The target was a DUF5753 domain-containing protein from Streptosporangium saharense: MEIARGFHPKKEPLATIHLLNRAYEISPDTVSYNLFTRRTTDELMTTGGATVRDEARTLARKIKLVPAA

The starting design was a 91-residue minibinder: PSIDEAFEELLERLKRFKKKNPDSAYLDVAIEFLEANIEEYRAALAAIRKAKEPGPNPPIVPPIERLLDPEGRGFLKIMEVILEWIKKQNQ

Computed backbone of the complex, before any changes:
Amino acid sequence: MEIARGFHPKKEPLATIHLLNRAYEISPDTVSYNLFTRRTTDELMTTGGATVRDEARTLARKIKLVPAA
Amino acid sequence: PSIDEAFEELLERLKRFKKKNPDSAYLDVAIEFLEANIEEYRAALAAIRKAKEPGPNPPIVPPIERLLDPEGRGFLKIMEVILEWIKKQNQ
């Protein structure tokens, strides 16, 4: 049941968050409601490095996954 | 071309570019992102088509993403712009 690849942010968490941020800049509304983006951002907030977690938290606030303040 | 053909063409372009750039983390992520979203859009589109068939079924209320981007053409455009951005990162 546990499939690490099914969560996407596995070997390249920094590239993942950078790509998601770029997608958000292109179309905020499309990305804000994208279920894959929301799930991945939530998972990246718990992934290894402090930089990735911090950047994922920032995107999570932008897409309203967590409170802004 | 149909939205299904457009998605497959873009996926093929990403994979072809990946073969020329095997160490690109951005391409790996872009391919995974596109593949995951293609499955979601296809399932959503199939559900919409089924709901429009004649019958006693009540209408399905689509998620807000599908109201804003009913076939995924907006998402397709995002991924096309991302591919060009990745090309610049790999230069």
């Amino acid at each position: 049941m546990e499939i690490a690849r099914g969560f996407h942010p596995k070997k390249e968490p920094l590239a993942t968050i950078h790509l998601l941020n770029r997608a958000y800049e292109i179309s905020p509304d499309t990305v804000s409601y994208n279920l894959f983006t929301r799930r991945t951002t939530d998972e990246l907030m718990t992934t290894g490095g402090a930089t990735v977690r911090d950047e994922a938290r920032t995107l999570a606030r932008k897409i309203k996954l967590v409170p802004a303040a | 071309p149909s939205i299904d053909e457009a998605f497959e063409e873009l996926l093929e372009r990403l994979k072809r570019f990946k073969k020329k750039n095997p160490d690109s983390a951005y391409l790996d992520v872009a391919i995974e992102f596109l593949e995951a979203n293609i499955e979601e859009y296809r399932a959503a589109l199939a559900a919409i088509r089924k709901a429009k068939e004649p019958g006693p079924n009540p209408p399905i209320v689509p998620p807000i993403e599908r109201l804003l981007d009913p076939e995924g053409r907006g998402f397709l455009k995002i991924m096309e712009v991302i591919l060009e951005w990745i090309k610049k990162q790999n230069q």

The site on the target was largely helical, with nonpolar Leu19, Leu20, Ala23, Ile26 and Phe36 lying among polar Glu12, His18, Arg22, Thr30 and Asn34. The binder met it with helix 2, which carried Val29 and Phe33, and helix 3, which carried Ile78, Ile82 and Trp85. All complexes were modeled, and all binding outcomes were predicted from them rather than measured. Each design was built on and compared with the parent, the best binder up to that point. Substitutions always refer to the binder.

With Val29Leu/Glu65Trp, predicted binding dropped steeply. In helix 2, Val29 had rested on the target's Ala15, Thr16 and Leu19, and the longer leucine lost Leu19. In helix 3, tryptophan gave up the glutamate's hydrogen bond to target Asn34 and only grazed Tyr33. Either change could have been responsible.

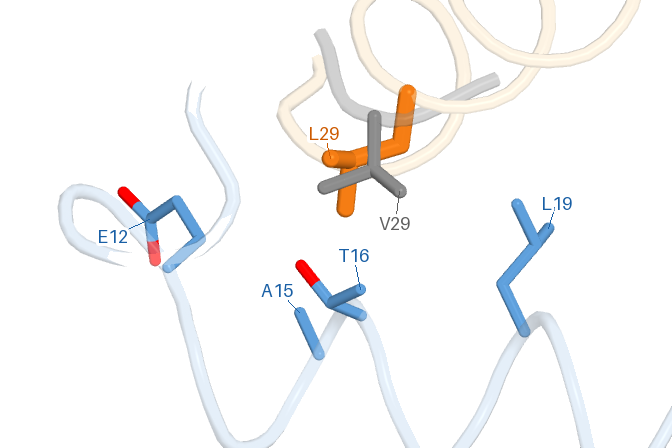
Val29Leu beside target Ala15, Thr16 and Leu19, with the old side chain gray, the new one orange and target residues blue. Only one of the repeated predictions is pictured each time, with dashes for its possible hydrogen bonds; the description keeps to bonds found in a majority of the models.

As long as Val29Asp was included, the binder was expected to fall far short of the parent. No reliable pose emerged. A carboxylate against the target's Leu19 would have shed water with little compensation, a likely reason for the loss.

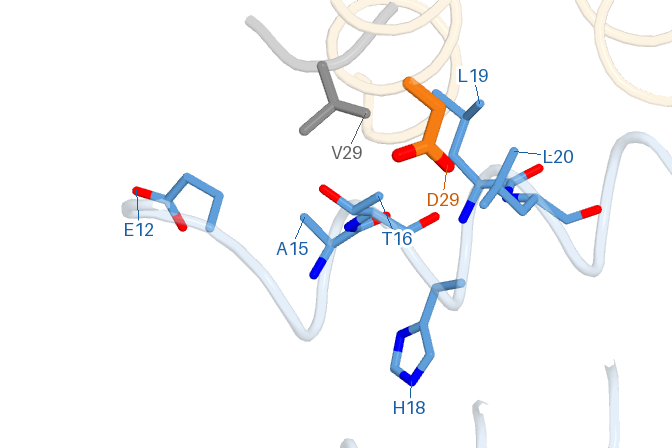
Val29Asp, laid onto the parent's pose, with target Thr16 and Leu19.

The modeled grip of the Glu65Ile variant neither tightened nor loosened. Isoleucine lost the hydrogen bond to target Asn34 and hardly reached Tyr33, so the glutamate's contacts appeared dispensable. The starting design remained the parent.

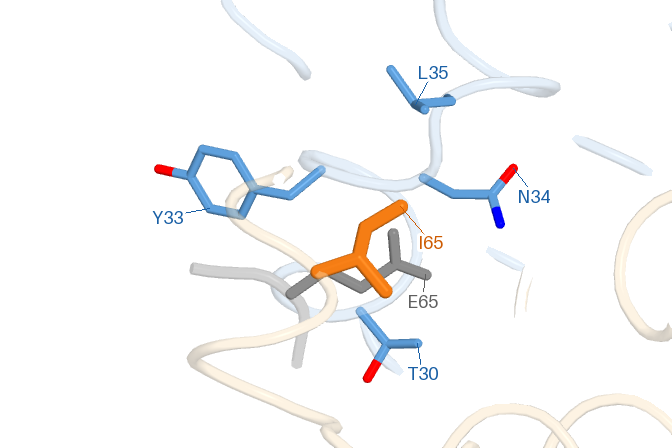
Glu65Ile with target Tyr33 and Asn34.

The Phe33Leu variant, set against the parent, was a weaker predicted binder. The phenylalanine had spanned the target's Leu19, Leu20 and Phe36, whereas leucine reached only Phe36. Nonpolar character alone seemed insufficient without the ring's reach, and a new salt bridge from binder Glu40 to target Arg39 did not make up the difference.

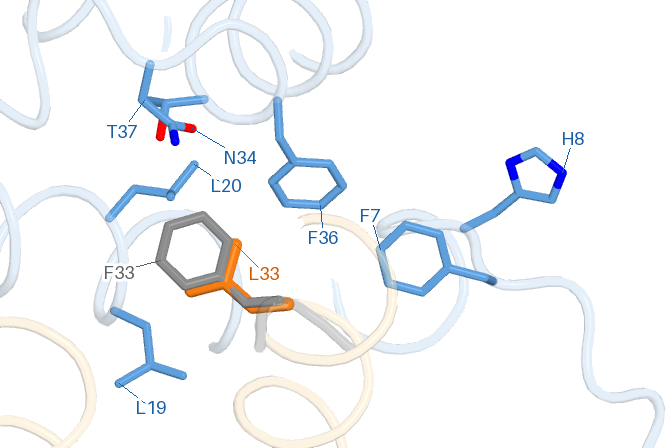
Phe33Leu with target Leu19, Leu20 and Phe36.

Computed binding fell with Ala36His/Ile82Val. In helix 2, histidine kept alanine's contact with target Phe36, and it also packed against target Phe7 and hydrogen-bonded to its backbone. In helix 3, the shorter valine held target Leu19 but lost Ala23. Thinner packing there may have outweighed the gains, although the substitutions were not tested separately.

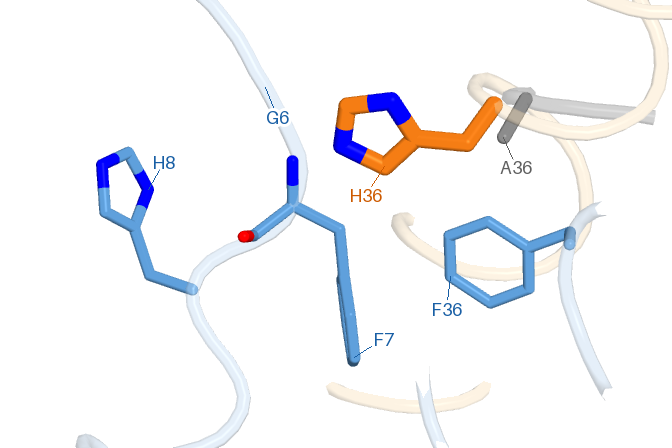
Ala36His with target Phe7 and Phe36.

Carrying Phe75Trp, the binder was predicted to underperform the parent. This helix 3 phenylalanine had only brushed target Thr30, while the larger indole lay against Ala23, Val31 and Asn34. The added contacts did not explain the decline.

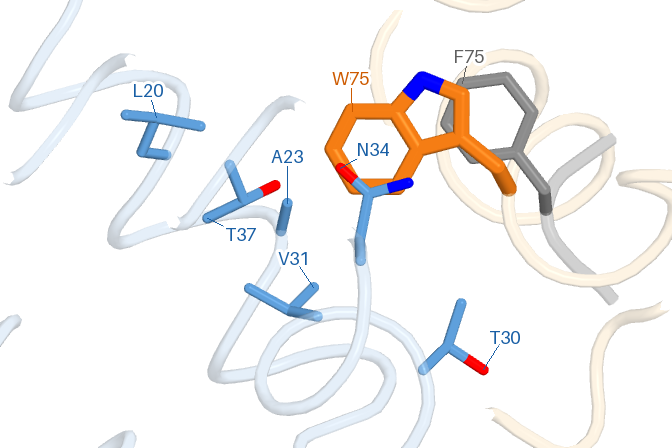
Phe75Trp with target Ala23, Thr30, Val31 and Asn34.

The predicted grip of the Asp69Ser variant loosened sharply, and its pose was uncertain. Asp69, in helix 3, had made only glancing contact with target Thr30, too little to account for this. It may instead have supported the binder's own structure.

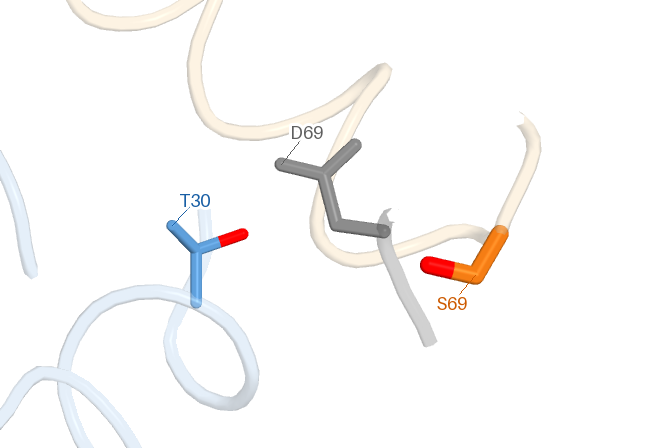
Asp69Ser with target Thr30.

The Ala25His variant was modeled as a weaker binder than the parent. Both side chains at this helix 2 position lay against Glu12 in a target loop. The bulkier imidazole found no new partner, and the contacts gave no clear cause for the loss.

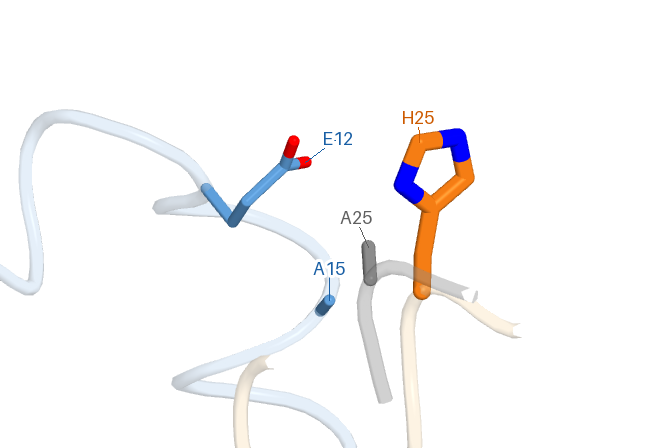
Ala25His with target Glu12 and Ala15.

Given Val29Phe/Phe33Ser, predicted binding dropped heavily, with no dependable pose. A large ring replaced the valine beside target Thr16 and Leu19, and a small hydroxyl side chain replaced the ring covering Leu19, Leu20 and Phe36. Crowding at the first position, a gap at the second, or both were plausible causes.

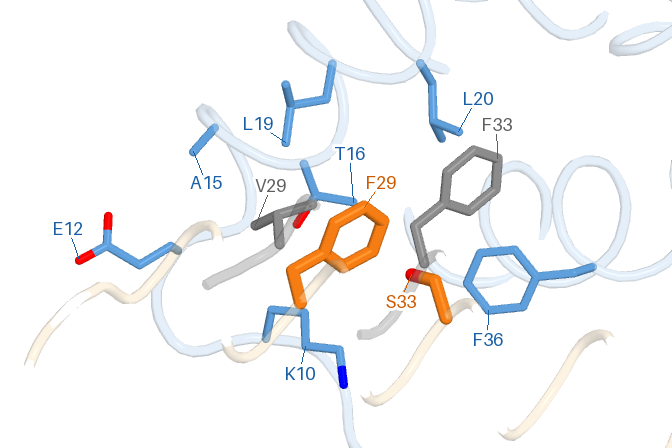
Val29Phe/Phe33Ser with target Thr16, Leu19, Leu20 and Phe36.

With Trp85Tyr included, the binder was expected to track the parent closely. Tyrosine lay against target Arg22 as tryptophan had, suggesting that either ring served. Binder Tyr26 moved from target Ala15 to Leu19 and lost its hydrogen bond to His18 at no evident net cost. The substitution was not kept.

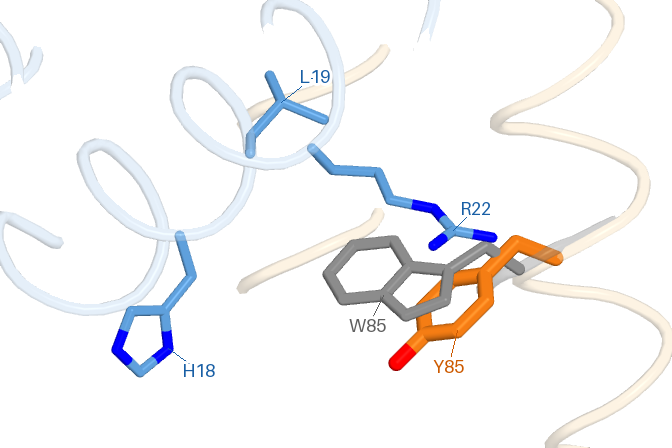
Trp85Tyr with target His18, Leu19 and Arg22.

The computed grip of the Phe75Tyr/Trp85Gln variant loosened greatly. Tyrosine packed on target Thr30 and hydrogen-bonded to Asn34, but glutamine scarcely met Arg22. The pose shifted, and binder Tyr26 lost target His18 altogether. Glutamine offered the arginine neither a ring nor a charge, which may have mattered, as may the added bulk at position 75.

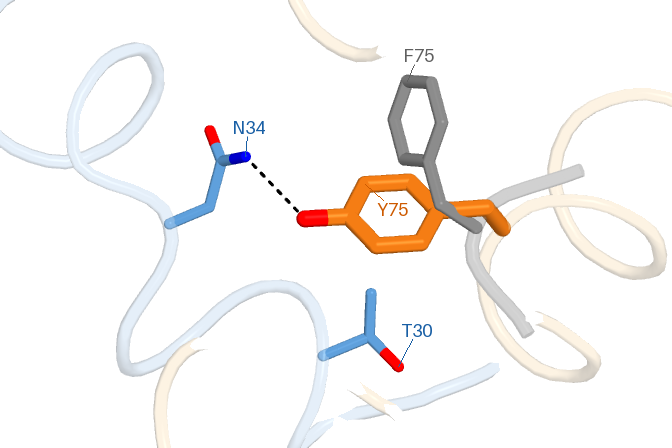
Phe75Tyr with target Thr30 and Asn34.

The Phe75Leu/Trp85Glu variant, set against the parent, was a stronger predicted binder. Leucine touched target Thr30 as lightly as phenylalanine had, while glutamate replaced ring packing on Arg22 with a salt bridge. Charge pairing was an attractive explanation, but the smaller residue at position 75 could also have contributed. This design became the parent.

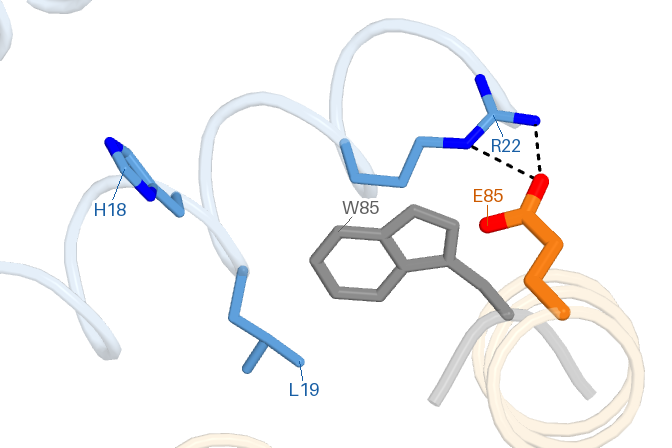
Trp85Glu with target His18, Leu19 and Arg22.

Predicted binding plunged with Asn37Asp/Glu85Arg, and no trustworthy pose remained. Arginine put a positive charge where glutamate had paired with target Arg22. In helix 2, aspartate removed the amide that had hydrogen-bonded to target Asn34. Repulsion between the arginines was likely, though its share of the loss was unknown.

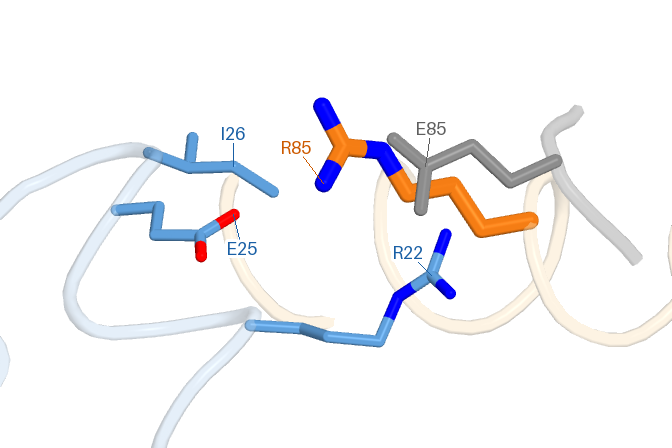
Glu85Arg with target Arg22, Glu25 and Ile26.

As long as Val29Ala was included, the binder was predicted to outbind the parent. In this parent, valine touched target Glu12, Thr16 and Leu19, and alanine retained Thr16 and Leu19. Nearby, binder Glu32 and Phe33 left target Phe7 and settled against Phe36, and Glu32 traded a hydrogen bond to the backbone of target His8 for a salt bridge with Lys10. The small methyl group probably let helix 2 seat more favorably, consistent with the poor showing of designs bearing leucine or phenylalanine here. This variant became the new parent.

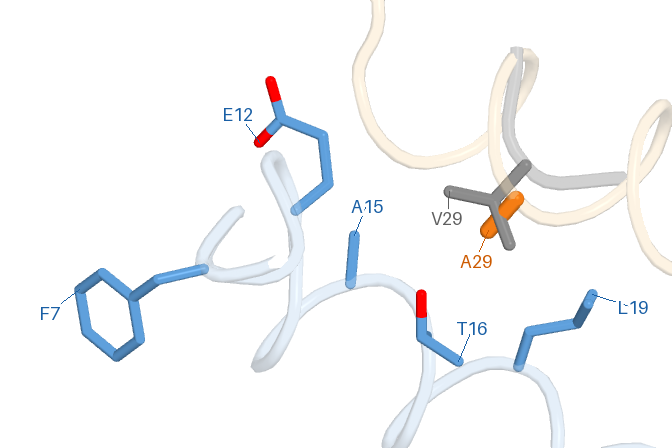
Val29Ala with target Glu12, Thr16 and Leu19.

The modeled grip of the Phe33Trp/Glu40Asp variant loosened drastically, leaving the pose unresolved. The indole may have been too large for the space among target Leu19, Leu20 and Phe36. Aspartate also shortened a helix 2 side chain that had rested on target Leu35.

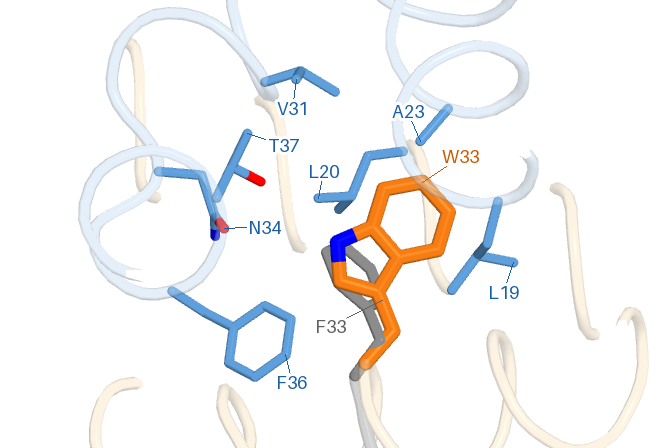
Phe33Trp, laid onto the parent's pose, with target Leu19, Leu20 and Phe36.

The Phe33Trp/Glu71Gln variant, compared with the parent, was a far weaker predicted binder and also lacked a reliable pose. Glu71, in helix 3, had only skimmed target Thr30. Tryptophan was common to this design and the previous one, making it the likelier cause, although it was never tested alone.

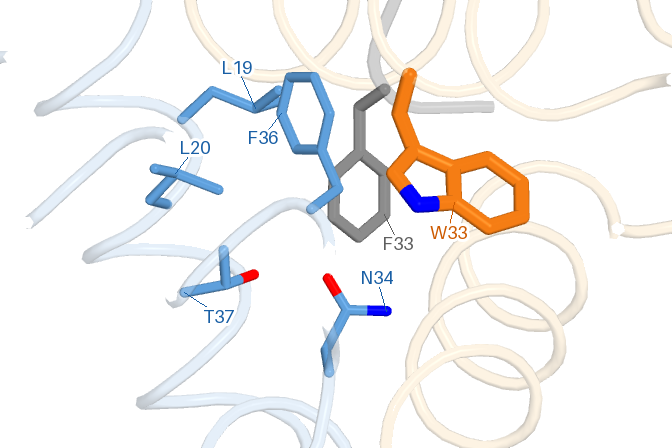
Phe33Trp, placed on the parent's pose, with target Leu19, Leu20, Asn34 and Phe36.

Given Ala30Ser, computed binding dropped severely, and no convincing pose was found. The alanine, in helix 2, had only just reached target Leu19, so lost contact explained little. A hydroxyl may have been unwelcome beside that nonpolar surface, or serine may have destabilized the helix.

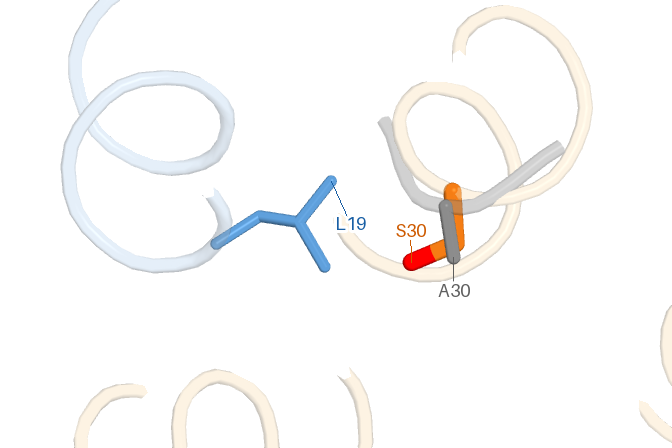
Ala30Ser, laid onto the parent's pose, with target Leu19.

The best design overall carried Val29Ala/Phe75Leu/Trp85Glu. It was predicted to bind better than the starting design, through a confidently modeled interface: PSIDEAFEELLERLKRFKKKNPDSAYLDAAIEFLEANIEEYRAALAAIRKAKEPGPNPPIVPPIERLLDPEGRGLLKIMEVILEEIKKQNQ

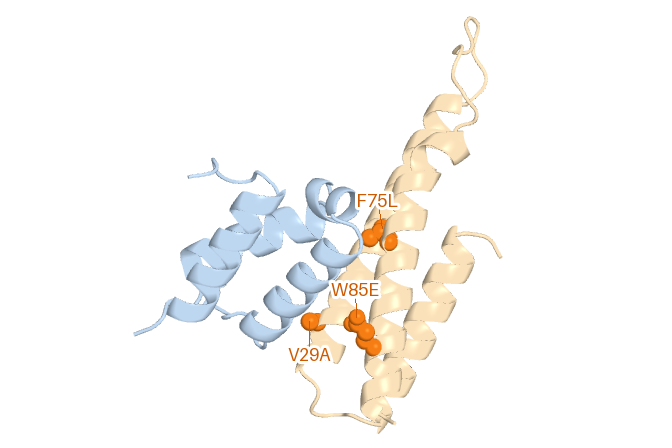
The final complex, with the target pale blue, the binder pale orange and side chains that differ from the start as orange spheres.

The predictions favored a closely fitted nonpolar center with complementary charges at its edges. On binder helix 2, position 33 was best served by phenylalanine across target Leu19, Leu20 and Phe36, and positions 25, 29 and 30 by alanine. On helix 3, Ile78, Val81 and Ile82 covered the target surface around Leu19, Ala23 and Ile26, although none was varied alone. Binder Glu85 paired with target Arg22 and binder Glu32 with Lys10, while binder Asn37 hydrogen-bonded to Asn34. Leucine at position 75 was favored in combination with Glu85, and position 65 tolerated isoleucine.

The predictions disfavored charge at position 29 and serine at position 30. They also disfavored designs with added bulk at 25, 29 or 75, a smaller or larger side chain at 33, or a positive charge facing target Arg22. They favored keeping binder Asp69 despite its slight contact, and extra contacts alone did not ensure better predicted binding.